# Editing a minibinder against human Importin-13

The target is the N-terminal domain of human Importin-13, a nuclear transport receptor. The site is a largely helical surface mixing hydrophobic and charged side chains, which our 94-residue minibinder meets with two helices.

Target sequence: AQKWLMQAQVSPQAWHFSWQLLQPDKVPEIQYFGASALHIKISRYWSDIPTDQYESLKAQLFTQITR

Starting binder: SSLEEELEAKQEKLNRMKYQLGGMKTLLNAFKIGQKLYAKEAGPKEGTPAWKAELKIHKKVLGKRQEQIDAFAVEIAEYEAEVEAFEAEVEEDN

Folding the sequences together gives this model.
């Protein structure tokens, strides 16, 4: 389970999966993993994010930090 | 339930509060990094009125969220002290 979650954090689709993990009905440990996956994707793999998704990513992050 | 069960419940709540704080911090850091990258590649051009307006809004949100994080960290520290006091009482009764 730990290896699967770590693999999901670095995959090209991790930021899409991460939004499901960040939903309020998830326990804090799961939300933390979702936040970590986004952090890794943005900080290390930004160039893999399609440019037409930048506005959506920004809007979602803004929503999450104002939640 | 026993005092030991109550202690375990308090410890679990404390642990989940710590994860919640960790998630809040991580999301804030992700936003900060993403803002710099977005501004560089797709955001309003530096120095324009749109750029300045967005920067002002984001600085306000980041500041408010940092205050919430700091307040929650204090709440966690206070609860952790409460849990430690309860643990001592449970140990003394055993």

The binder's first helix runs from target Pro28 past His39 to Trp46 and Tyr54, while its second lies against target Lys58, Phe62 and Ile65. All structures and binding effects here are computed, not measured.

## R16H/I33L

On the first helix, binder Arg16 touches target Val27 and Pro28 and forms a salt bridge with Glu29. Binder Ile33 rests against target His39, Ile42 and Ser43.

The mutant ranks worse than the start. His16 hydrogen-bonds to target Glu29, Leu33 loses target His39, and binder Tyr38 changes partners. Losing the charge pair may contribute, though neither edit is isolated.

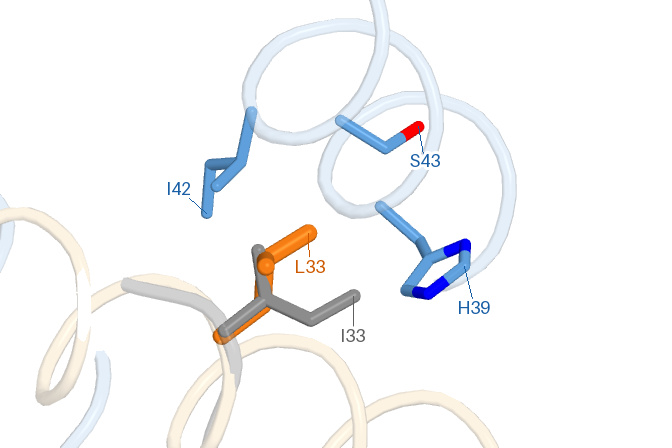
I33L, with the old side chain gray, the new one orange, and target His39, Ile42 and Ser43 blue. Dashes in these pictures mark polar contacts in a single prediction; only those that persist from model to model count as bonds in the text.

## Y19I/T26I/Y38F

Binder Tyr19 covers target Pro28, Glu29 and Tyr32, and binder Thr26 meets Ala35 and His39. Binder Tyr38 lies against target Tyr54 and Lys58 and hydrogen-bonds to Glu55.

Predicted affinity decreases. Both isoleucines keep the old partners, but Phe38, lacking a hydroxyl, gives up target Glu55, and binder Leu27 loses target Leu22 and Ala35. Contacts gained elsewhere apparently do not compensate.

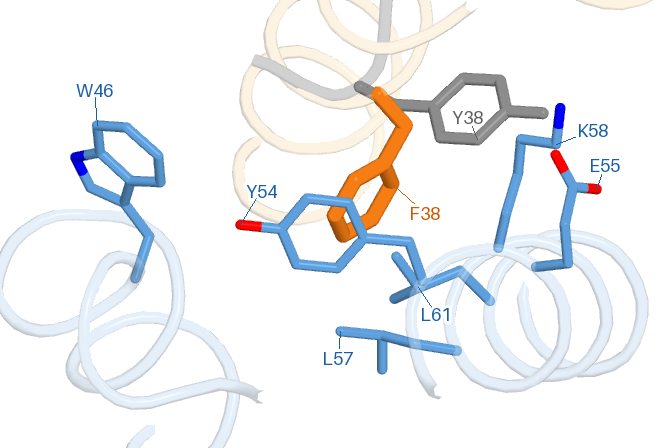
Y38F beside target Tyr54, Glu55, Leu57 and Lys58.

## R16L/Y19W

Binder Arg16 and Tyr19 share the patch around target Pro28 and Glu29. Replacing both is computed to be strongly unfavorable. No reliable bound structure emerges, so I can only suspect the lost charge or a poorly fitting indole.

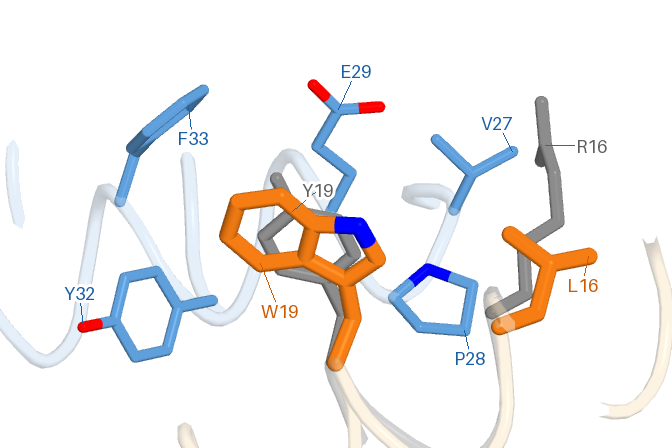
R16L/Y19W near target Pro28, Glu29 and Tyr32.

## Y19K/G23Y/E41S

One turn from binder Tyr19 and its patch, Gly23 grazes target Tyr32 and Ala35. Farther along, binder Glu41 contacts target Tyr54.

This mutant is expected to be a weaker binder. Tyr23 gains broad packing and a hydrogen bond to target Arg67, and Ser41 bonds to target Trp46, but Lys19 retains only target Glu29. Losing the aromatic cover on target Pro28 and Tyr32 may outweigh those gains.

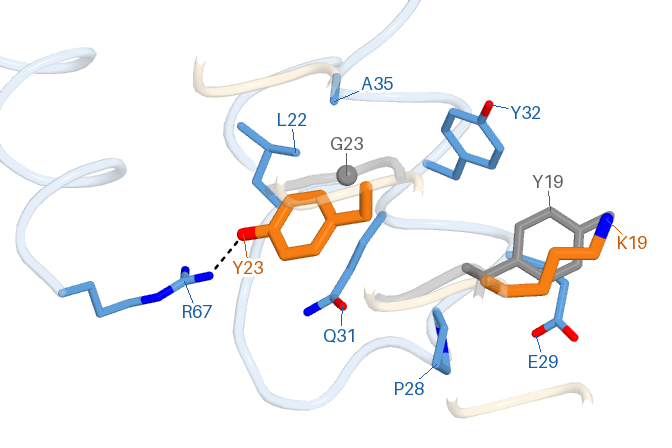
Y19K/G23Y among target Pro28, Glu29, Tyr32, Ala35 and Arg67.

## G23L/Y38L

Leucines replace binder Gly23, close to target Tyr32 and Ala35, and binder Tyr38, the hydrogen-bond partner of target Glu55. Predicted binding is sharply reduced, and the start remains the running best. The binder cannot be placed with confidence, so crowding at position 23 is only a guess.

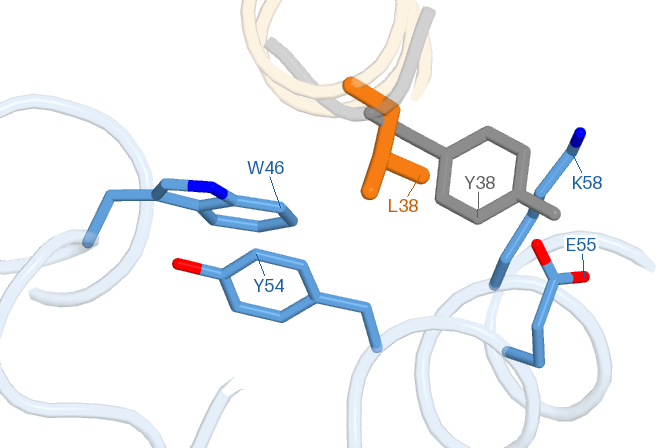
Y38L with target Trp46, Tyr54, Glu55 and Lys58.

## G34L/L37H

On the first helix, binder Gly34 hardly reaches target Ile42 and Trp46, while binder Leu37 leans on that tryptophan.

The mutant ranks far better and becomes the running best. Leu34 nestles among target Ile42, Trp46, Leu57, Lys58 and Leu61. His37 keeps target Trp46 and hydrogen-bonds to the backbone of Ile42. Filling a hydrophobic hollow probably helps, as may replacing a flexible glycine within a helix, but the edits share the credit.

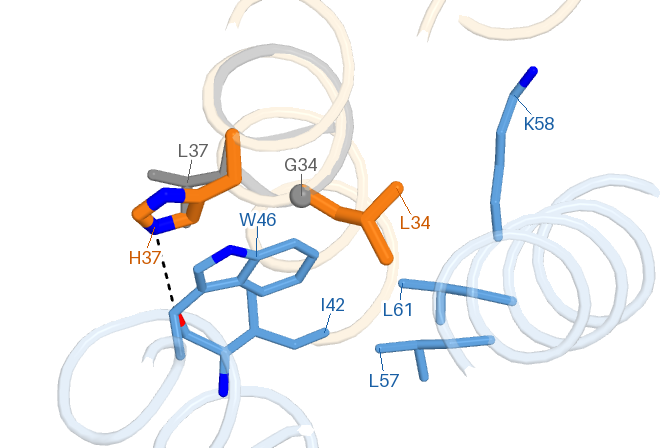
G34L/L37H against target Ile42, Trp46, Leu57, Lys58 and Leu61.

## Q35L/Y38L/L55A

Binder Gln35 and second-helix Leu55 have no consistent target partner, and Tyr38 now contacts target Glu55 and Lys58.

Predicted affinity increases slightly, and all three edits carry forward. Leu38 trades the hydrogen bond for packing against target Trp46, Tyr54 and Lys58, plausibly extending the hydrophobic cluster. Leu35 just brushes target Lys58, and Ala55 stays off the interface. Tolerance of Y38L here casts suspicion on the earlier G23L, although the backgrounds differ.

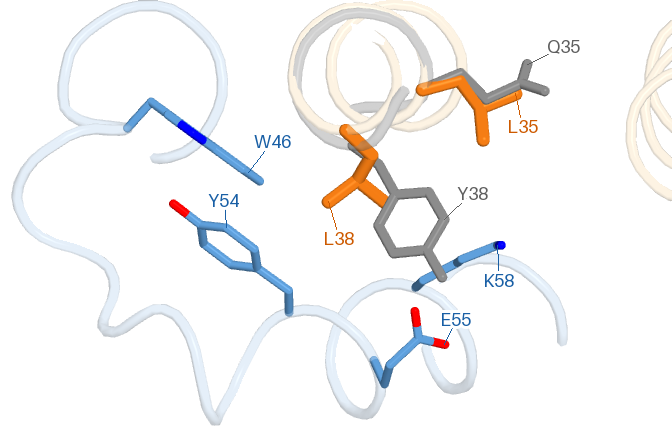
Q35L/Y38L near target Trp46, Tyr54, Glu55 and Lys58.

## Y19L/L34F/H37M

Binder Tyr19 covers the patch around target Pro28, Leu34 fills the hollow, and His37 bonds to the backbone of target Ile42.

The combination is computed to be unfavorable. Phe34 keeps leucine's partners, but Leu19 loses target Pro28, Met37 loses the hydrogen bond, and binder Leu38 leaves target Trp46 and Lys58. The larger ring may displace its neighbor, though any of these losses could matter.

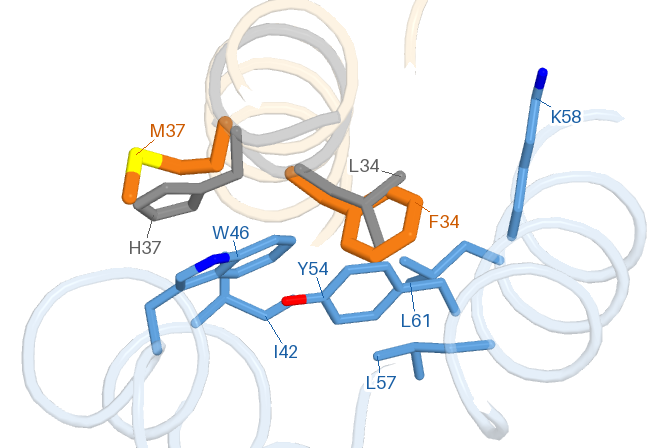
L34F/H37M with target Ile42, Trp46, Leu57 and Lys58.

## G23T/L62M

Binder Gly23 still skims target Tyr32 and Ala35, and binder Leu62, on the second helix, makes no lasting contact.

Predicted binding is slightly improved, making this the running best. Thr23 hydrogen-bonds to the backbone of target Tyr32, while Met62 lightly touches target Ile65. A small hydroxyl-bearing side chain seems to suit this close approach, though its effect is not isolated.

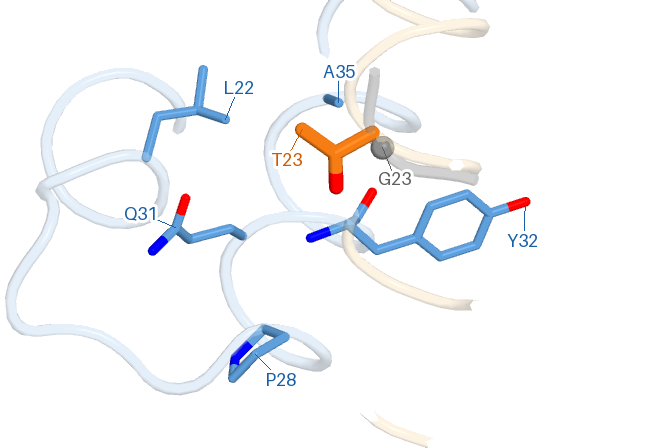
G23T beside target Gln31, Tyr32 and Ala35.

## Q20K/V61A

Binder Gln20 touches target Pro28, and second-helix Val61 sits against target Phe62, Ile65 and Thr66.

The mutant ranks about the same and is not kept. Lys20 scarcely meets target Pro28, Ala61 retains only target Phe62, and binder Asn15 gains a hydrogen bond to target Glu29. Perhaps that bond compensates, or the lost packing contributes little.

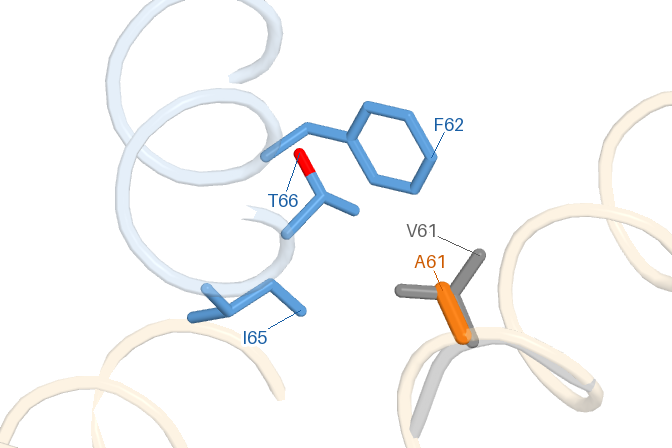
V61A opposite target Phe62, Ile65 and Thr66.

## R16S/H37N/R65K

By now binder Arg16 touches only target Pro28. Binder His37 and Arg65 hydrogen-bond to the target backbone, the former at Ile42 and the latter at Ile65 and Arg67.

Predicted binding is essentially unchanged, so the running best stands. Ser16 still meets target Pro28, and Asn37 and Lys65 preserve the backbone bonds, which probably explains the tolerance.

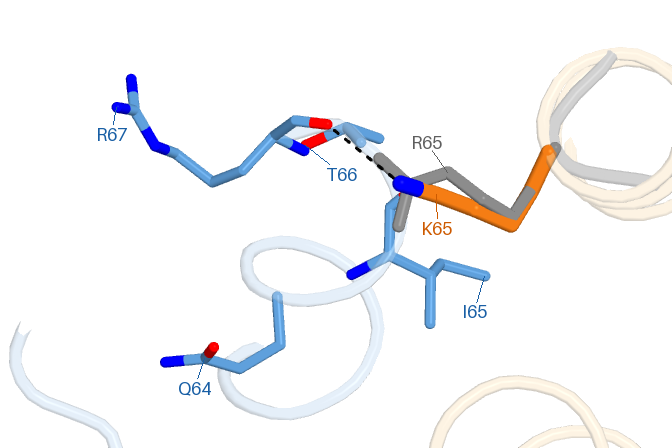
R65K alongside target Ile65 and Arg67.

## T26Y/L34M

Binder Thr26 contacts target Ala35 and His39, while Leu34 sits among target Ile42, Trp46, Leu57 and Lys58.

The pair is computed to be roughly neutral and is not carried forward. Tyr26 adds target Tyr32 and Ser36, and Met34 exchanges target Ile42 for Leu61. Flexible methionine plausibly fills the hollow much as leucine does, but the added contacts bring no evident net benefit.

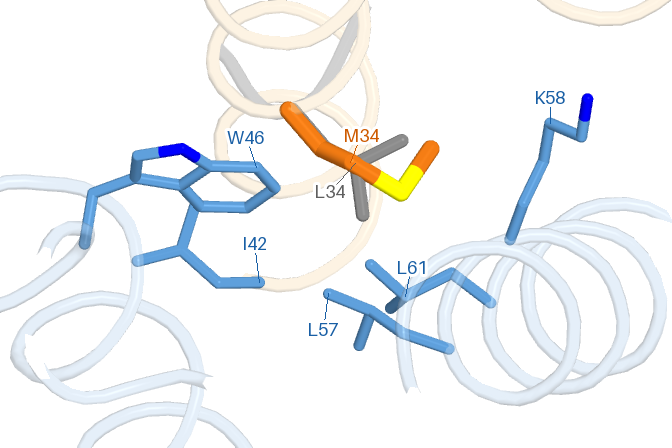
L34M amid target Ile42, Trp46, Leu57, Lys58 and Leu61.

## T23Y/A30W/H37Y

Binder Thr23 and His37 bond to the target backbone at Tyr32 and Ile42 respectively, and between them Ala30 faces target His39.

Predicted affinity decreases steeply, leaving no trustworthy complex to inspect. Three large rings may hold the helices apart. Tyr23 allowed a bound structure earlier, so it is unlikely to be the whole explanation.

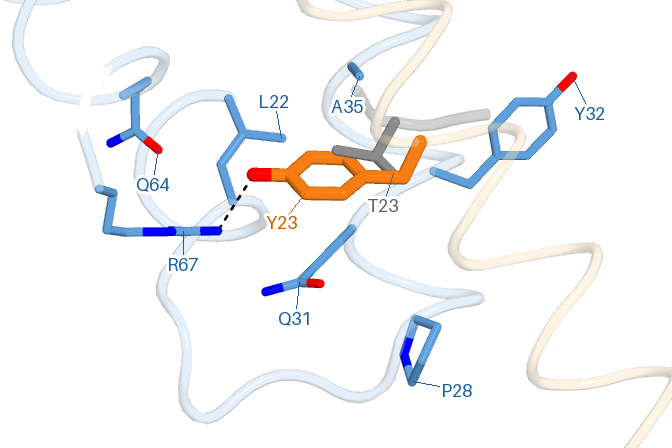
T23Y near target Leu22, Gln31, Tyr32 and Ala35.

## E41M/R65E

Binder Glu41 now hydrogen-bonds to target Trp46, and binder Arg65 to the backbone of target Ile65 and Arg67.

Predicted affinity holds about level, and the running best stays. Met41 rests on target Tyr54 and Glu65 on target Ile65, without those hydrogen bonds. They may be dispensable, or offset by a new bond from binder Asn15 to target Glu29.

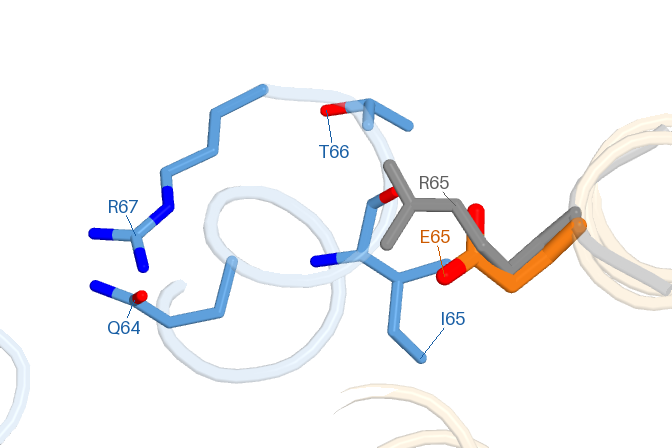
R65E next to target Gln64, Ile65, Thr66 and Arg67.

## G23T/G34L/Q35L/L37H/Y38L/L55A/L62M

The overall best design carries these edits and ranks far better than the start.

Final binder: SSLEEELEAKQEKLNRMKYQLGTMKTLLNAFKILLKHLAKEAGPKEGTPAWKAEAKIHKKVMGKRQEQIDAFAVEIAEYEAEVEAFEAEVEEDN

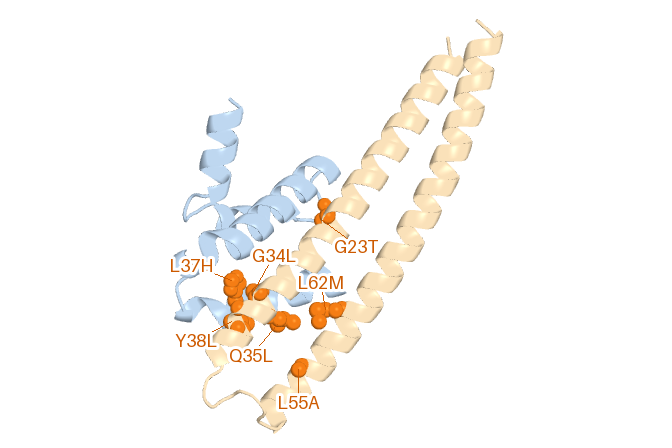
The final complex, with the target pale blue, the binder pale orange, and side chains that differ from the start as orange spheres.

## What this target wants

The predictions favor an aliphatic side chain at binder position 34, in the hollow beside target Trp46 and Leu57, with leucine at 38 and a hydrogen-bond donor at 37 facing the backbone of target Ile42. Methionine at 34 and asparagine at 37 appear tolerated. They also favor a small polar residue at binder position 23 and keeping Tyr19, since every mutant replacing it ranks worse, though always alongside other edits.

Binder Phe31 and Ile57 provide hydrophobic cover around target Phe62 but are never varied, while binder positions 41, 61 and 65 look permissive. The predictions argue against combinations that put bulk at binder positions 23 or 30, or an aromatic ring at 34. Added size seems to pay where the target leaves a hollow of matching shape.